The target is a type II secretion system protein from Betaproteobacteria.

Target sequence: MLALIAAMGMVLATAGEVWHLAQQREKELELLFVGHQFRRAIAQYYEHAPDPNRRYPTSLDALLKDPRYPSTQRYLRRIYADPVGGGKEWGLVKGPAGEIYGVHSLSEEEPVKKSNFSVVDKNFEGKTKYSEWVFVHIPKPSPAR

Starting binder: DDEERREWRRRLRRVLRALARLQRRTIRKVIRVMREGKESGSEEEAIAATARIMAANRKIVRKLLKQLA

Computed backbone of the complex, before any changes:
């Protein structure tokens, strides 16, 4: 009787392990989606400059309503929370004038996803912290066509 | 993005099905060895056999969990 109860307990513990991994993987998938949204919005802000001096935003709120225009220019639907870190605070990749080139999670936890990254995320492979998954815009040099 | 989420969910379902099959087989084996040990008076041997069954189960579970990474 006791051995059977112990075996059933081990089976239940396995279900808990699977649940934990599945939950973390769902959060990772959401992080990748949200990070791509921030990167795209930052790129749109940069390309939508009203003059030839393309500039990055100095706050994430500028992605919701571009202050350079009198009409509403929206590049992002909302300031997404960090699904892994659990809050709306993000790490910011900043330049010397306060330019925001990109965002990253503040979580120092180790990613569960180890392989099968898309081409745009290939550099995330091998990172040991979510904070190293950095979603930055890198403009192409002279893409005149 | 939506395709990556669908791919992940398909993989998760496959792993969950394989895990369910494994756990059902494991519990049936444990029930059998415990019942046989009780009937033959070899309960210490049944406990040792159960431990071996669970060790083998754990190795397979570990492999299945790696498919979720």
């Amino acid at each position: 009787m006791l051995a059977l109860i112990a075996a059933m307990g081990m089976v239940l513990a396995t279900a808990g392990e699977v649940w934990h991994l599945a939950q973390q993987r769902e959060k990772e998938l959401e992080l990748l989606f949200v990070g791509h949204q921030f990167r795209r919005a930052i790129a749109q802000y940069y390309e939508h400059a009203p003059d030839p001096n393309r500039r990055y935003p100095t706050s994430l709120d500028a992605l919701l309503k571009d202050p350079r225009y009198p009409s509403t220019q929206r590049y992002l639907r909302r300031i997404y929370a960090d699904p892994v870190g659990g809050g709306k605070e993000w790490g910011l990749v900043k330049g010397p004038a306060g330019e925001i080139y990109g965002v990253h999670s503040l979580s120092e936890e180790e990613p569960v996803k180890k392989s099968n990254f898309s081409v745009v995320d290939k550099n995330f492979e091998g990172k040991t912290k979510y904070s190293e998954w950095v979603f930055v815009h890198i403009p192409k040099p002279s893409p005149a066509r | 993005d939506d395709e990556e989420r669908r791919e992940w969910r398909r993989r998760l379902r496959r792993v969950l099905r394989a895990l369910a099959r494994l756990q059902r087989r494991t519990i049936r084996k444990v029930i059998r060895v415990m019942r046989e040990g009780k009937e033959s008076g070899s309960e210490e041997e049944a406990i040792a056999a159960t431990a071996r069954i669970m060790a083998a189960n754990r190795k397979i579970v570990r492999k299945l969990l790696k498919q979720l990474a």

Every structure and outcome below was computed, not measured.

Round 1 changed E to R at position 39, in the binder's first helix. Predicted affinity did not depart from that of the template, meaning the best design so far. Neither side chain kept steady contact with the target, which probably explains why reversing the charge mattered so little. E39 stayed.

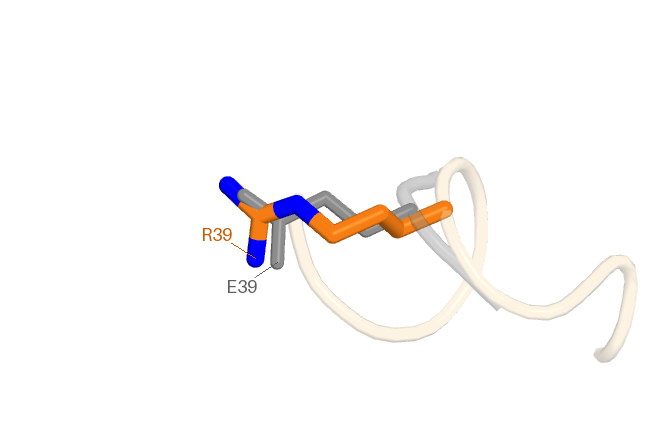
E to R at position 39, with no target residue near enough to draw; close-ups show old side chains in gray, new ones in orange and target residues in blue. Only one of the repeated predictions is pictured each time, with dashes for its possible hydrogen bonds; some don't hold up in repeat predictions, and the text doesn't count them.

Round 2 changed L to V at position 12, also in the first helix. Set against the template, this was a weaker predicted binder. Both residues packed against the target's A22, but the shorter, beta-branched valine may have covered that small alanine less well, and it is less suited to a helix.

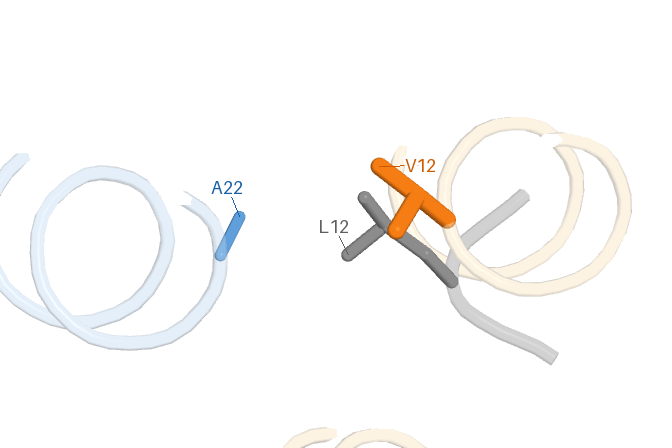
L to V at position 12, with target A22.

Round 3 combined R to I at position 9 with I to Y at position 31. According to the prediction, it bound worse than the template. Isoleucine could not replace R9's salt bridge to target E26, and the bulky tyrosine only grazed target L4, where I31 had packed. Binder W8 and L12 also lost contacts, so the cause could not be narrowed to one edit.

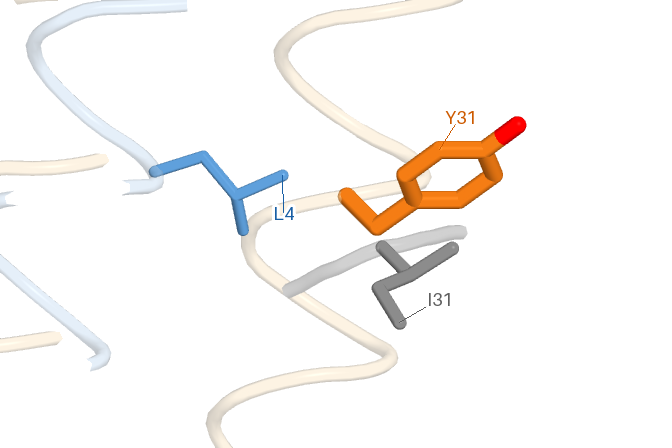
I to Y at position 31, with target L4.

Round 4 made L to F at position 16 and V to L at position 61, one in each helix. Against the template, it lost on predicted affinity. L16 had only brushed target V18, whereas F16 packed against V18 and W19. L61 kept the valine's contact with target T14, and binder L68 gained one with L21. The added contacts did not explain the decline.

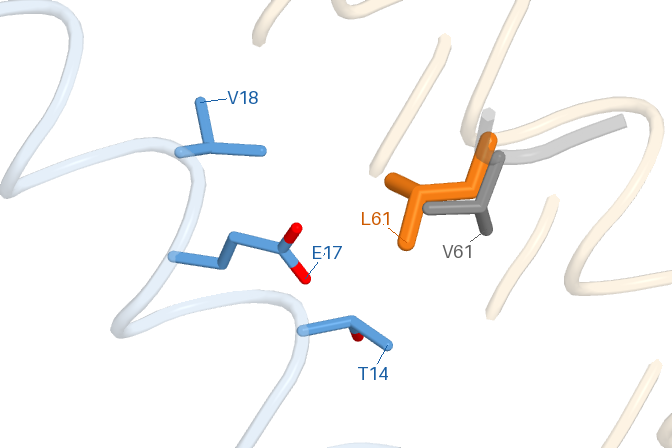
V to L at position 61, with target T14, E17 and V18.

Round 5 paired D to H at position 1 with M to E at position 34. The variant showed improved binding in the model and became the template. At the binder's tip, H1 lay against target F33 as D1 had. Late in the first helix, E34 traded methionine's packing on target A3 for a hydrogen bond to the backbone of target M1. Binder N57 also reached target M10, while E4 lost its packing on L29 and its salt bridge to K113. An acid plausibly suits the start of the target's helix, where backbone NH groups lack partners, but neither edit was tested alone.

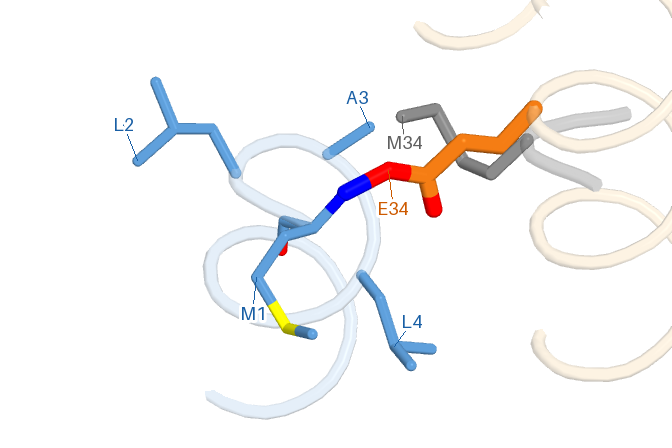
M to E at position 34, with target M1, L2, A3 and L4.

Round 6 changed W to F at position 8, in the first helix. Predicted affinity improved on the template, and the edit was carried forward. Phenylalanine kept the packing against target A22, R25 and L29 but gave up tryptophan's hydrogen bond to E26. That bond was evidently dispensable, and the smaller ring may have fitted better.

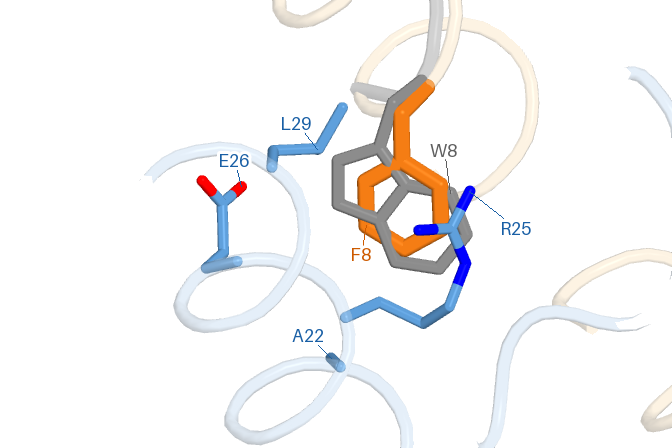
W to F at position 8, with target A22, R25, E26 and L29.

Round 7 made L to N at position 12 and E to S at position 34. Beside the template, this was a far weaker predicted binder. Polar N12 hardly reached target A22, and the short S34 lost the bond to target M1, merely grazing L4. The binder shifted, with I27 leaving target L4 and A7. As in round 2, replacing L12 looked costly, though either edit could have contributed.

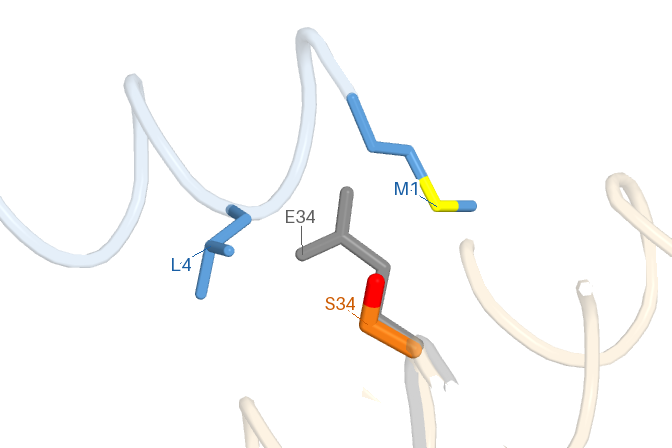
E to S at position 34, with target M1 and L4 and the old binder laid onto the new pose.

Round 8 made F to T at position 8, R to L at position 9 and A to Q at position 69. The prediction had it binding far worse than the template. Of the ring's three target partners, T8 kept only L29. L9 also packed there, giving up the salt bridge to E26. At the binder's end, Q69 kept alanine's packing and backbone hydrogen bond with target K114, so the first two edits seemed the likelier causes.

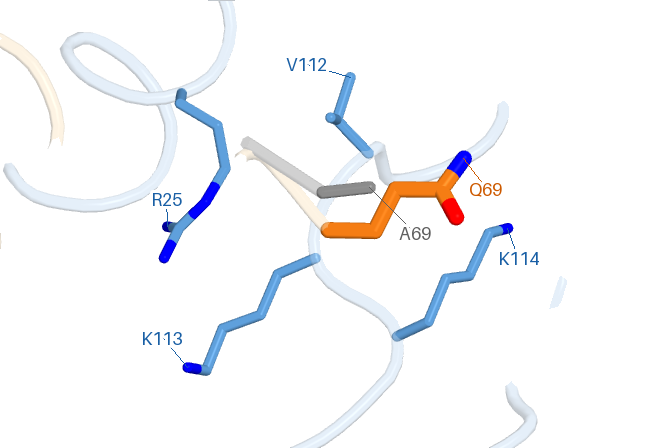
A to Q at position 69, with target R25, V112, K113 and K114.

Round 9 changed E to Y at position 4, early in the first helix. Against the template, it lost heavily on predicted affinity. E4 had only skimmed target L29 and S118, while Y4 packed against L29. However, binder V30 lost target A3, and A69 lost its backbone bond to K114. The large ring may have won its local contact by unsettling the binder elsewhere.

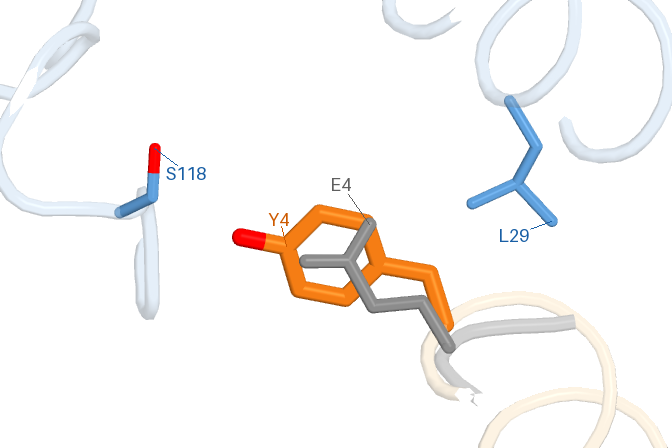
E to Y at position 4, with target L29 and S118.

Round 10 made Q to D at position 23, I to T at position 31 and R to K at position 58. The variant showed reduced binding in the model. D23 still met target V11, though a charge is a poor match for valine, and the smaller T31 made only slight contact with L4. In the second helix, K58 did not keep arginine's salt bridge to target E17, suggesting that positive charge alone was not enough. Any of the three could have mattered.

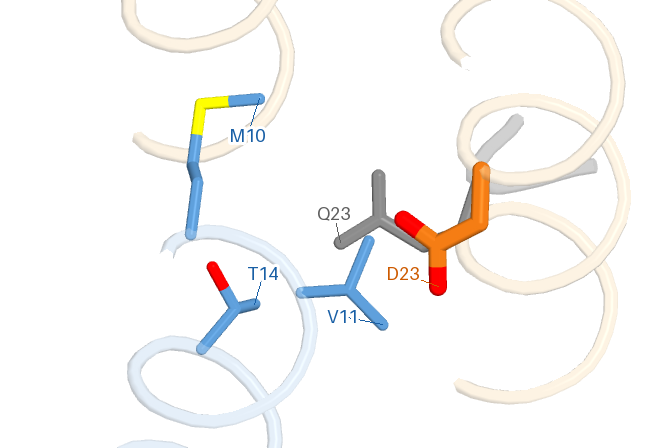
Q to D at position 23, with target M10, V11 and T14.

Round 11 made M to Y at position 54 and A to W at position 69. Predicted affinity fell far below the template's. M54, in the second helix, had packed against target A6, A7 and M10, and the stiffer tyrosine lost A7. W69 still lay against target K114 but without the backbone bond. Binder I27 also lost L4, M8 and V11, so the added bulk may have disturbed the close fit.

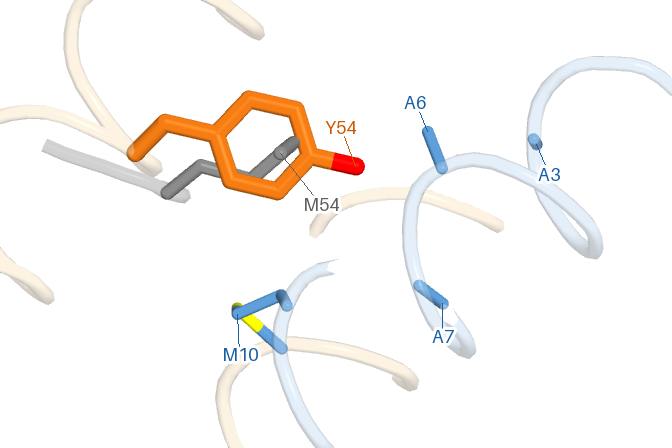
M to Y at position 54, with target A3, A6, A7 and M10.

Round 12 made R to K at position 9, V to Q at position 30 and R to A at position 58. Compared with the template, it was a much weaker predicted binder. The model could not place it reliably, leaving no new contacts to interpret. The edits had replaced the arginines bridging to target E26 and E17 and put a polar group where valine met A3 and A7, all plausible costs.

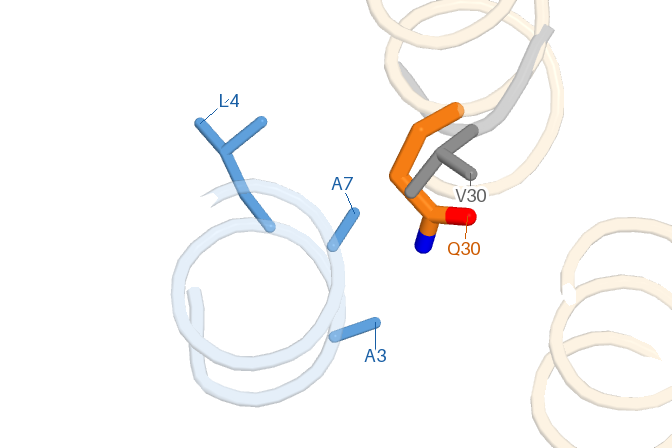
V to Q at position 30, with target A3, L4 and A7 and the variant laid onto the earlier design's pose.

Round 13 changed V to I at position 30, in the first helix. According to the prediction, it bound about as well as the template, which stayed in place. Isoleucine kept target A3 but lost A7. Binder I27 lost packing, while Q23 gained a hydrogen bond to target T14 and T26 reached M10, so gains and losses may have cancelled.

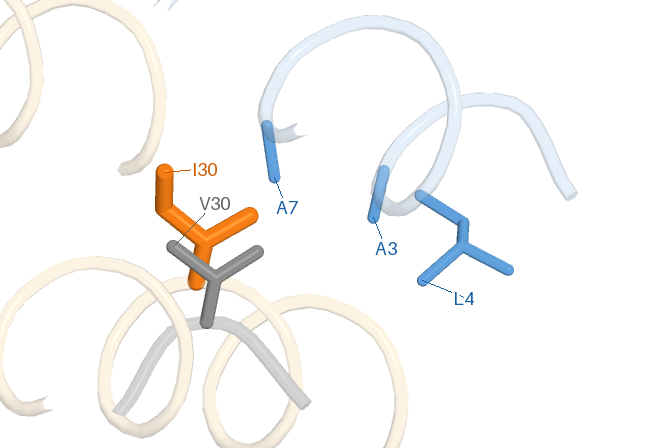
V to I at position 30, with target A3, L4 and A7.

Round 14 made E to Q at position 4, I to L at position 27 and L to R at position 68. Against the template, it lost by a wide margin on predicted affinity. Q4 packed against target L29. I27 had covered target L4, A7, M8 and V11, whereas L27 met A7 and M10 in a shifted pose. R68 lost the backbone hydrogen bond that L68 had made to target R25, perhaps through charge repulsion. Binder R9's salt bridge went too, and no edit could be singled out.

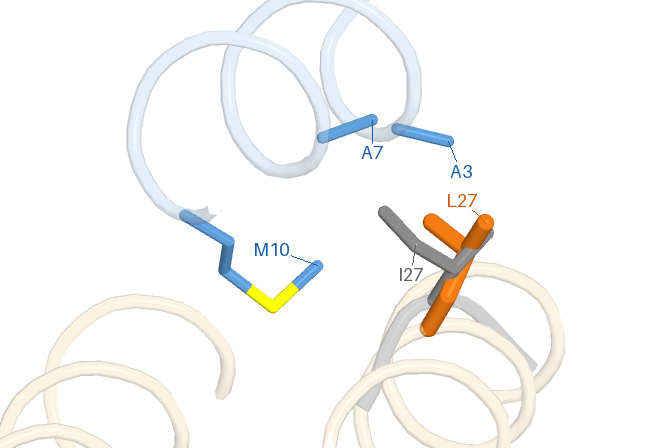
I to L at position 27, with target A3, A7 and M10 and the old binder laid onto the new pose.

Round 15 made V to I at position 30, T to S at position 50 and A to Q at position 69. The variant showed improved binding in the model, and all three edits entered the template. I30 again packed against target A3 without A7, and S50, in the second helix, eased away from A3, where threonine had packed. Q69 kept both contacts with target K114 and added V112, while binder E34 gained a hydrogen bond to A3's backbone. Since I30 alone had made little difference, the gain probably involved the other edits or the combination.

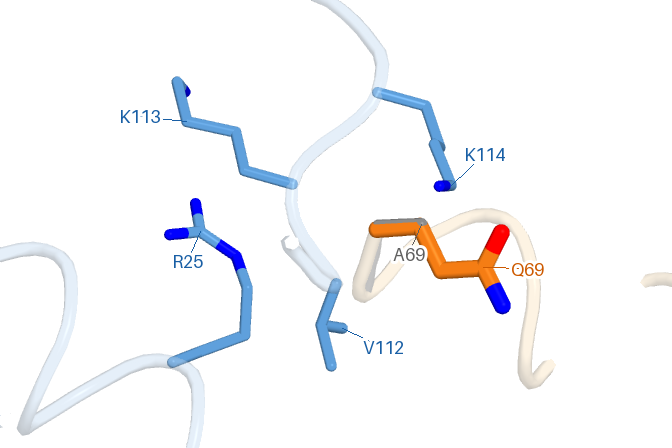
A to Q at position 69, with target R25, V112, K113 and K114.

Round 16 made H to D at position 1, R to A at position 5 and Q to L at position 69. Predicted affinity declined from the template's. D1 lost histidine's contact with target F33. A5 kept target L29 but not arginine's salt bridge to E26 or its packing on E30. L69 only brushed the target's loop and lost the K114 backbone bond. Each edit removed something, so their shares remained unclear.

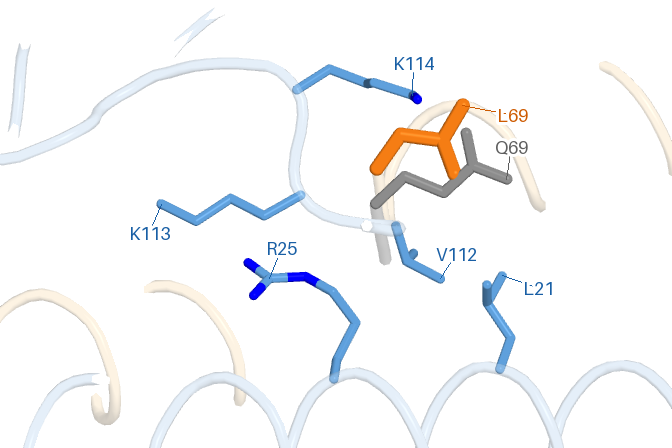
Q to L at position 69, with target L21, R25, V112, K113 and K114.

The best design overall came from round 15, carrying H1, F8, I30, E34, S50 and Q69. It had a confidently modelled interface and was predicted to bind far better than the starting binder.

Final binder: HDEERREFRRRLRRVLRALARLQRRTIRKIIRVEREGKESGSEEEAIAASARIMAANRKIVRKLLKQLQ

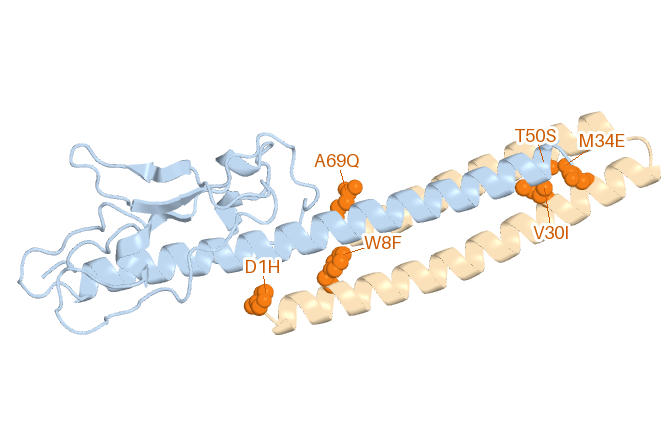
The final complex, with the target in pale blue, the binder in pale orange and side chains that differ from the start as orange spheres.

For this target, the predictions favored closely fitting nonpolar side chains along its helix. Single edits gave the clearest evidence: phenylalanine over tryptophan at binder position 8, against target A22, R25 and L29; leucine over valine at 12, against A22; and either valine or isoleucine at 30, against A3. Binder I27, I31 and M54 covered the target stretch from L4 to V11, with L19, V61 and L65 continuing toward L21.

On the less direct evidence of combined edits, the predictions also favored arginines at binder positions 5 and 9 for target E26 and at 58 for E17. The best design further placed an acid at 34 by the target's N-terminal backbone, histidine at 1 against F33, and glutamine at 69 on the V112 to K114 loop.

The predictions argued against tyrosine at binder position 4 and, more tentatively, against large aromatics at 31, 54 and 69, polar replacements at 8, 12, 30 and 31, and arginine at 68. Extra local packing was best avoided when it came at the expense of these established contacts.